Our target was a DUF385 domain-containing protein from Chloroflexota, and the task was to improve a small binder against it, one round of swaps at a time. Every structure and every verdict on binding you'll hear about was computed; none of it was measured in a laboratory.

Here is the target chain: MPNNFGNSIMKALINSPLHGILGEGMAVITVTGSITGRLISTPINVAREGEVYTAISSRERTWWRNLRGGAVAELRTTGKTMKVRGEVIEAVEGVNETLAQYFQAHPAVVKYYKIRTDANGGLDAGDLQRVCGERVVIRLHKNP

And here is the binder we started from: NLEELEKEFKKLEKEIIKFAKENELDTEELEKLFKEVDEEPNSKSYPINYSTLDLYKIIAMMFIEVYQRVEDKKEEKEEEEERRRRRRRRRR

A model of the two together, with the target as the first chain:
Amino acid sequence: MPNNFGNSIMKALINSPLHGILGEGMAVITVTGSITGRLISTPINVAREGEVYTAISSRERTWWRNLRGGAVAELRTTGKTMKVRGEVIEAVEGVNETLAQYFQAHPAVVKYYKIRTDANGGLDAGDLQRVCGERVVIRLHKNP
Amino acid sequence: NLEELEKEFKKLEKEIIKFAKENELDTEELEKLFKEVDEEPNSKSYPINYSTLDLYKIIAMMFIEVYQRVEDKKEEKEEEEERRRRRRRRRR
Repeated sequence: MPNNFGNSIMKALINSPLHGILGEGMAVITVTGSITGRLISTPINVAREGEVYTAISSRERTWWRNLRGGAVAELRTTGKTMKVRGEVIEAVEGVNETLAQYFQAHPAVVKYYKIRTDANGGLDAGDLQRVCGERVVIRLHKNP
Repeated sequence: NLEELEKEFKKLEKEIIKFAKENELDTEELEKLFKEVDEEPNSKSYPINYSTLDLYKIIAMMFIEVYQRVEDKKEEKEEEEERRRRRRRRRR
């Protein structure tokens, strides 16, 4: 049987030339499950700044929990695989700092997070506060 | 070609909804969000204009969320099985 249909979509998105056009938006991370010891691979959305890839996840997702304590993982983006070390930012103040910078660099995704903006592109404070309570930030440090 | 890219967006949206339904996820919020993205209103209340590539990024983000929700269901099951196995090993 061919792969699950969702897996086919994931493979197409990650390995296509369109993935490169999307810039640094889509990657696959492979973590070691802290309870099971098994490898878990899942797509994530990342933004790169130098040697750091930043992901934003719902606090309710499980994949990022395996990166607590600076665990090493493998990150595949644009067809390359690299080792990364995870840094999980769970405190609302740290999430807020990261999200403020992230939305300045990537204004198109503000709509996905349902954050209202004013005429100057300023983010609604209440909506941003909500998102900071719902999300964690994961910084993935490229390091051999 | 913009028209071809929009056609592929619509196809991808349908495939994401199908994937979510096949994995017993509620798709109501996802379908609503796709409709809002597809019907992008005049940008006067949103000063940031979206390009076709920006919409593709948003669709990719939606797919990632659906995929991760499916994976969470699998991971929770496997973690509970591992906890049961550890309890049995401690019982001597």

This binder was modelled as three helices, and the third, much the longest, did most of the work. Near its start, Y56 and F63 sat among the target's oily residues, L13, L18, M10 and M26. Further along, I64 and Y67 met the target strand around P43, and D72 paired with the target's R61. Beyond that, the helix ran past R38 and I35. Helices 1 and 2 added a few contacts at the edges, such as E15 against target I9 and E29 with target K114. Each candidate changed one or two residues of the running best, which at first was this design.

### Candidate 1: Q68L

We began on helix 3. Q68 hydrogen-bonded to target W63 and to the backbone of P43, and lay against R61 and W63. The swap put leucine there.

Against the target, the Q68L variant was predicted to perform on par with the running best, so the starting design stayed. L68 gave up the hydrogen bonds but still touched R61 and W63, and added T42. Perhaps the greasy contact made up for the lost polar ones.

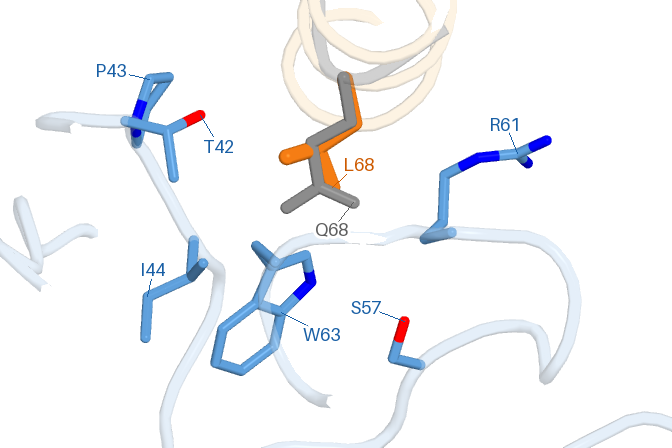
Q68L on binder helix 3, near target residues T42, P43, R61 and W63, with the old side chain in gray, the new one in orange and the target in blue. These views use one predicted model apiece and draw its polar contacts as dashes; the text goes by what most predictions agree on, which may be fewer bonds.

### Candidate 2: E36Y

Next came helix 2, where E36 had no lasting contact with the target. The swap made it tyrosine.

Under E36Y, predicted affinity for the target held steady, and the running best was unchanged. Y36 now rested against target K111, while Y56 lost its contact with L13. One modest contact gained and one lost may roughly cancel.

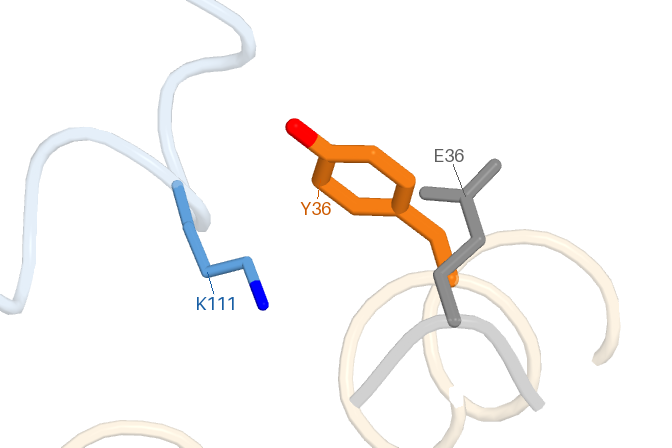
E36Y on binder helix 2, beside target K111.

### Candidate 3: I58Y and E75D

This candidate carried two swaps on helix 3. I58 leaned on target Y112, and E75 only grazed T36, I40 and T62.

With I58Y and E75D in place, the binder was predicted to match the running best, which stayed put. Y58 kept the contact with Y112, and D75 formed a hydrogen bond with target T62. Elsewhere, L33 let go of Y112, and Y56 let go of L13 and L22. Because the swaps came together, we couldn't say what either did alone.

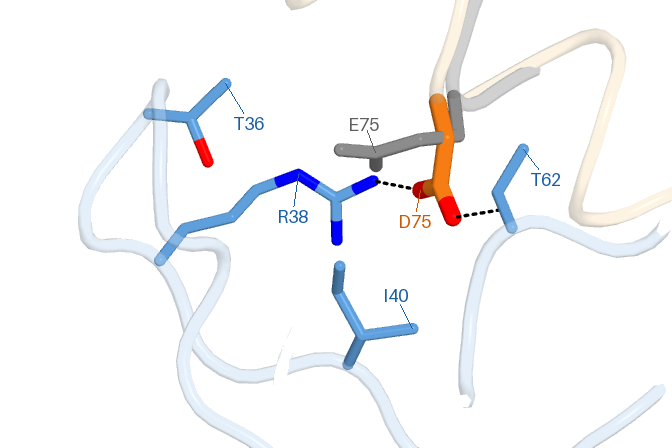
E75D on binder helix 3, near target residues T36, R38, I40 and T62.

### Candidate 4: Y67M

Y67, also on helix 3, lay over target T42 and P43. The swap replaced its aromatic ring with methionine's slim, flexible chain.

Given Y67M, the binder was predicted to bind the target better, and this design became the running best. M67 held on to P43 but not T42, and F9 on helix 1 picked up target L18. A flexible, nonpolar chain may simply suit the proline better, though the contacts alone hardly prove it.

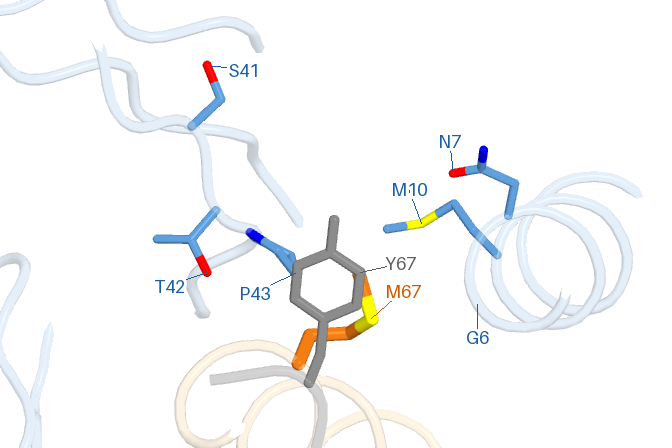
Y67M on binder helix 3, near target residues M10, S41, T42 and P43.

### Candidate 5: E79K

Far along helix 3, E79 rested against target I35. The swap reversed its charge, from glutamate to lysine.

Against the target, the E79K variant was predicted to perform worse than the running best, so Y67M was kept. K79 found no lasting contact, and its neighbor E82 also came away from I35. L12 gained a touch on target I9. The likeliest reason is the lost hold on I35.

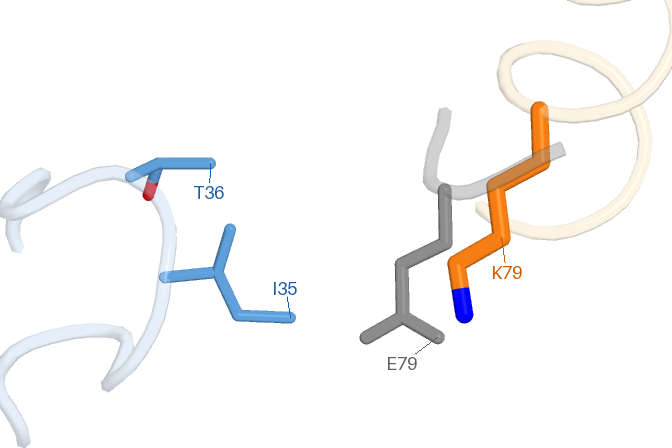
E79K on binder helix 3, near target residues I35 and T36.

### Candidate 6: Y46K and E75H

Two swaps again. Y46, in the loop before helix 3, didn't touch the target; E75 sat against target I40.

Under Y46K and E75H, predicted affinity for the target went down, and the running best stood. K46 still touched nothing. H75 kept I40 and added T62, so its own contacts don't explain the drop. What did go was Y56's hold on L13, along with F19's contact with I9. Which swap was to blame can't be told.

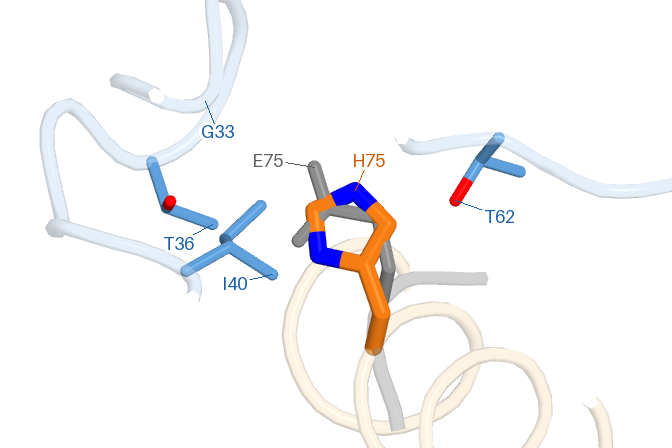
E75H on binder helix 3, near target residues G33, T36, I40 and T62.

### Candidate 7: P47K

P47 sat in that same loop, clear of the target. The swap made it lysine.

With P47K in place, the binder was predicted to underperform the running best, and it was dropped. K47 made no contact either. E65 gained a hydrogen bond to target Y112, but Y56 lost L13 and L22. Proline is stiff and lysine is not, so the loop may have held helix 3 less well.

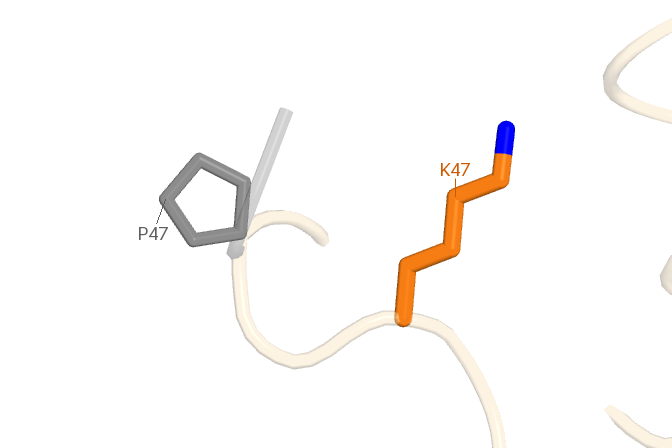
P47K in the binder's loop, with the old binder laid onto the new pose and no target residue close by.

### Candidate 8: M67W

Back to position 67, where M67 lay against target P43. This time the swap was to tryptophan, the bulkiest side chain of all.

Given M67W, the binder was predicted to bind the target worse, so methionine stayed. W67 touched P43 and also G6, and L12 reached L13, yet Y56 lost its contacts with L13 and S16. With tyrosine also ranked below methionine here, a large ring seems a poorer fit.

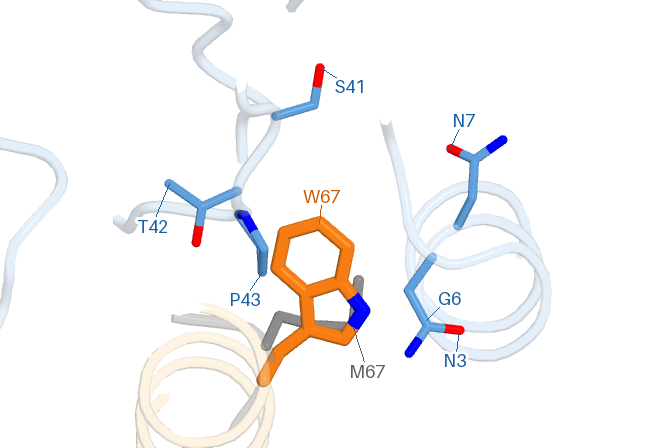
M67W on binder helix 3, near target residues G6, S41, T42 and P43.

### Candidate 9: F63N

F63 was buried among target residues G6, I9, M10, L13 and M26. The swap put a small, polar asparagine in its place.

Against the target, the F63N variant was predicted to perform worse than the running best, which carried on unchanged. N63 kept none of those contacts, and F19 and L33 lost some of theirs. A polar side chain probably can't replace a greasy ring in such oily surroundings.

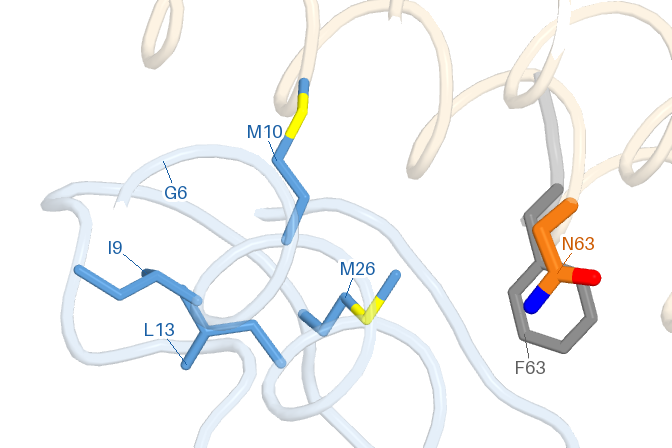
F63N on binder helix 3, near target residues G6, I9, M10, L13 and M26.

### Candidate 10: Y56Q and A60M

Now a pair one turn apart on helix 3. Y56 touched target L13, S16, L18 and L22 and hydrogen-bonded to the backbone of L13. A60 touched L22.

Under Y56Q and A60M, predicted affinity for the target went up, and the pair joined Y67M in the running best. Q56 hydrogen-bonded to S16 and stayed near L18, while M60 reached M26 and N45. Elsewhere, E36 now paired with target K114 and D54 with K111, opposite charges in both cases. Those new pairings may have helped, but the credit can't be split between the swaps.

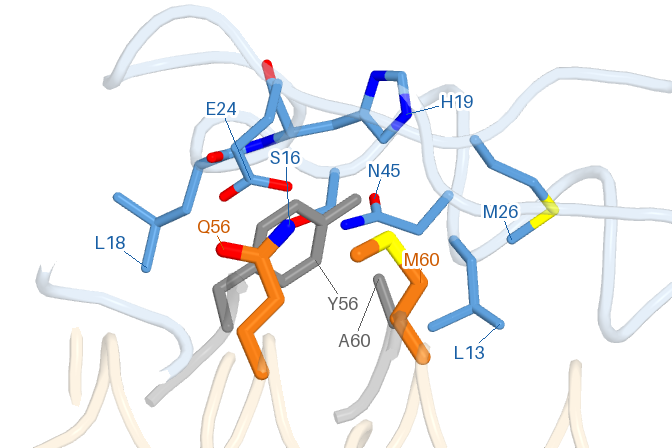
Y56Q and A60M on binder helix 3, near target residues L13, S16, L18, M26 and N45.

### Candidate 11: L12E

On helix 1, L12 rested against target I9 and A12. The swap made it glutamate.

With L12E in place, the binder was predicted to underperform the running best by a wide margin, and it was rejected. E12 touched nothing, the whole pose shifted, and E36 lost its partner K114. A charged group is likely a poor match for that oily patch.

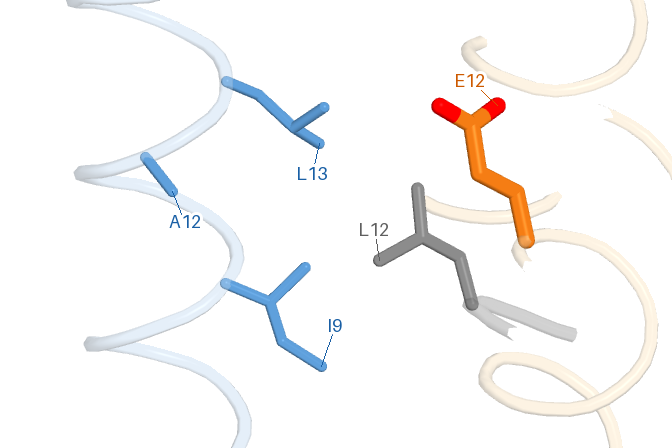
L12E on binder helix 1, near target residues I9, A12 and L13.

### Candidate 12: E40N and K74A

E40 sat in the loop after helix 2 and K74 on helix 3. In the running best, neither touched the target. These swaps removed one charge of each sign.

Given E40N and K74A, the binder was predicted to bind the target far worse, so neither was kept. The new residues touched nothing, but the contacts of E15 with I9, E36 with K114 and I48 with K111 all went. Why they went, the contacts don't show.

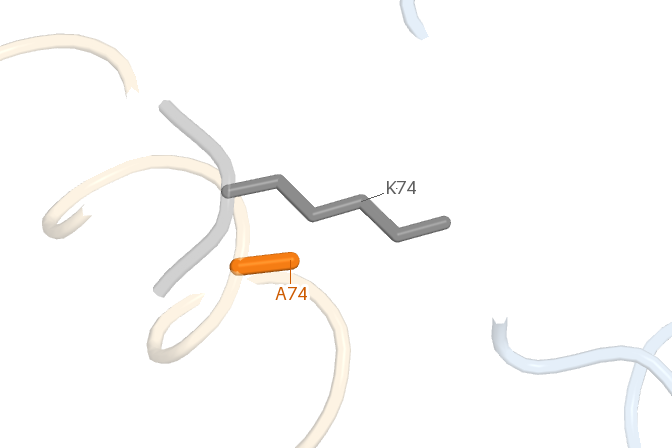
K74A on binder helix 3, with no target residue close by.

### Candidate 13: E40N and E71V

E40N came round again, now with E71V on helix 3, where E71 sat against target I40.

Against the target, the variant with E40N and E71V was predicted to perform far worse than the running best, which held its place. V71 touched T42 instead of I40. E36 lost K114 and Q56 lost its hydrogen bond to S16. Losing those polar links may have hurt, but neither swap can be singled out.

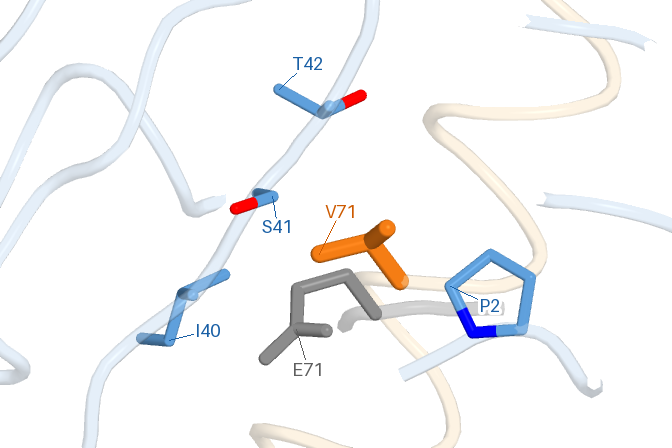
E71V on binder helix 3, near target residues I40, S41 and T42.

### Candidate 14: E65D

E65 on helix 3 made a hydrogen bond to target Y112. The swap kept the charge but shortened the side chain.

Under E65D, predicted affinity for the target held steady, and the running best was left alone. D65 only skimmed R61 and Y112, probably because it is shorter. That hydrogen bond seems to have counted for little.

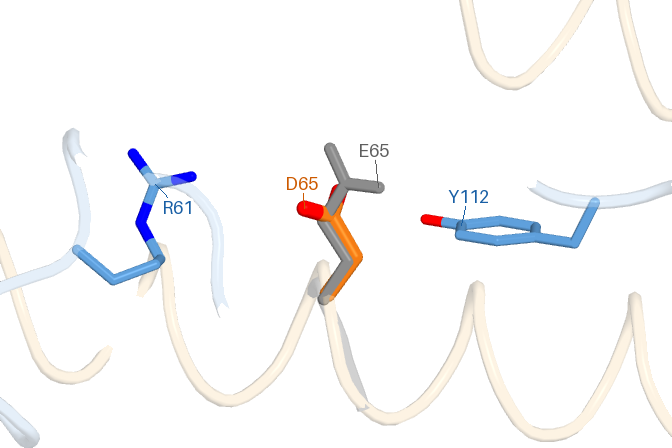
E65D on binder helix 3, near target residues R61 and Y112.

### Candidate 15: E40N and M62Y

E40N appeared a third time, beside M62Y on helix 3. M62 lay against target Y112.

With E40N and M62Y in place, the binder was predicted to fall far short of the running best, and both were discarded. Y62 still met Y112. E29 gained a pairing with K114, but E36 lost its own, and I48 and L53 lost K111 and L18. The local contact looks intact, so the cause remains open.

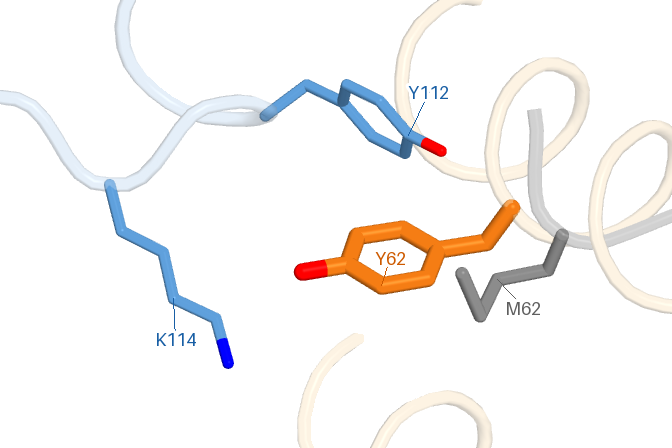
M62Y on binder helix 3, near target residues Y112 and K114.

### Candidate 16: E8A

E8, on helix 1, had no lasting contact with the target. The swap trimmed it to alanine.

Given E8A, the binder was predicted to bind the target worse, so E8 stayed. A8 did touch target P17, but E36 lost K114 and Q56 lost its hydrogen bond to S16. Those losses may matter more than the small gain.

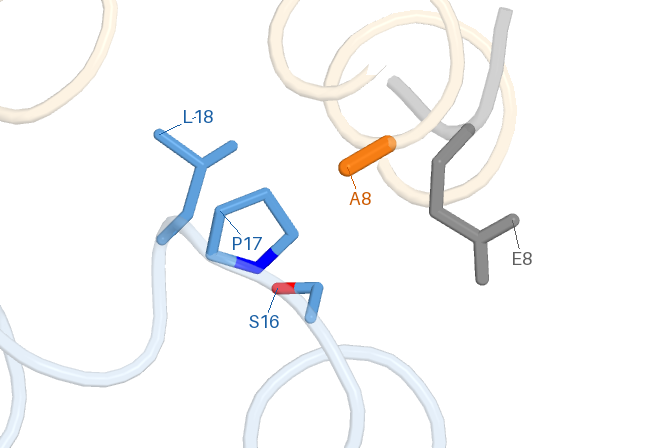
E8A on binder helix 1, near target residues S16, P17 and L18.

### Candidate 17: K57M and M62Y

M62Y returned with a new partner. K57, on helix 3, formed a salt bridge with target E24 and lay along A108; M62 still met Y112.

Against the target, the variant with K57M and M62Y was predicted to perform far worse than the running best, which survived again. M57 touched L22, A108 and V109 but, being uncharged, could not pair with E24. Y62 kept Y112, while D54 lost its salt bridge with K111. The lost charge pairings are a plausible cause, though the swaps can't be separated.

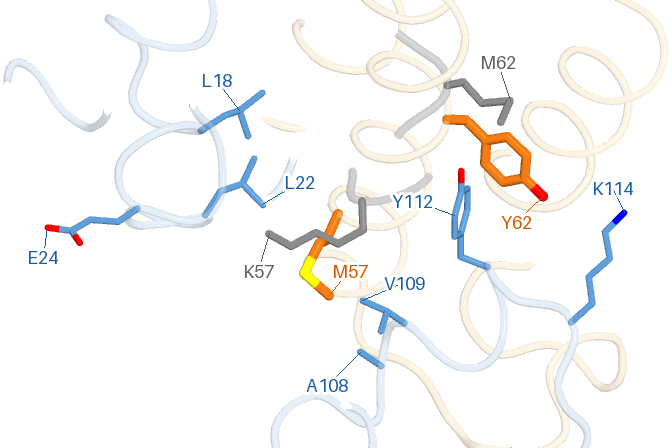
K57M and M62Y on binder helix 3, near target residues L22, E24, A108, V109 and Y112.

### Candidate 18: K74A

Last, K74A on its own. K74 made no contact with the target.

Under K74A, predicted affinity for the target went down, and the running best kept its lysine. A74 touched nothing. L53 gained I21 and E15 lost I9, which is too little to explain the result.

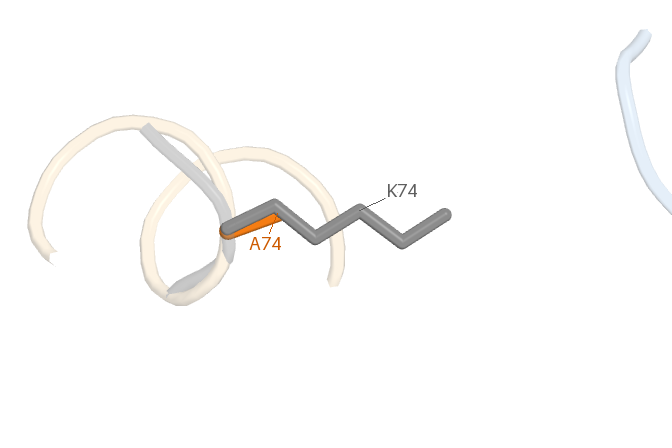
K74A on binder helix 3, with no target residue close by.

### Where we ended up

The overall best was candidate 10, the starting design with Y67M, Y56Q and A60M. It was predicted to bind far better than the start, with a confidently modelled interface.

Its full chain reads: NLEELEKEFKKLEKEIIKFAKENELDTEELEKLFKEVDEEPNSKSYPINYSTLDLQKIIMMMFIEVMQRVEDKKEEKEEEEERRRRRRRRRR

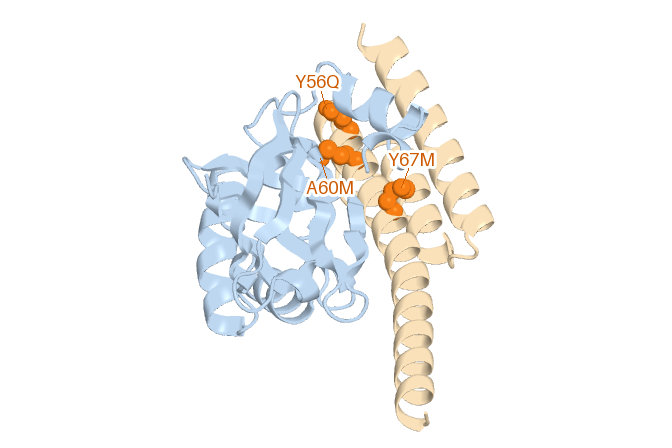
The whole final complex, target in pale blue and binder in pale orange, with the side chains that differ from the start as orange spheres.

### What this target wants

Helix 3 carries the interface. The predictions favor an oily aromatic at 63, deep among I9, M10, L13 and M26, and a greasy residue at 12, against I9 and A12. Polar or charged replacements there fared badly. At 67, against P43, they favor methionine over either large ring tried. Glutamine at 56 with methionine at 60 did well, but only as a pair.

Around the rim, the target shows positive charges, and acids suit them: in the final model E36 pairs with K114, D54 with K111 and D72 with R61. E36Y looked harmless, but it was tried before E36 had found K114. Glutamate is also favored over lysine at 79.

Some positions looked forgiving: leucine at 68 and aspartate at 65 cost nothing. Others mattered without touching the target: E8, P47 and K74 are best left alone. The predictions also advise against E40N and M62Y, which ranked far worse every time, though always in company, so that warning stays tentative.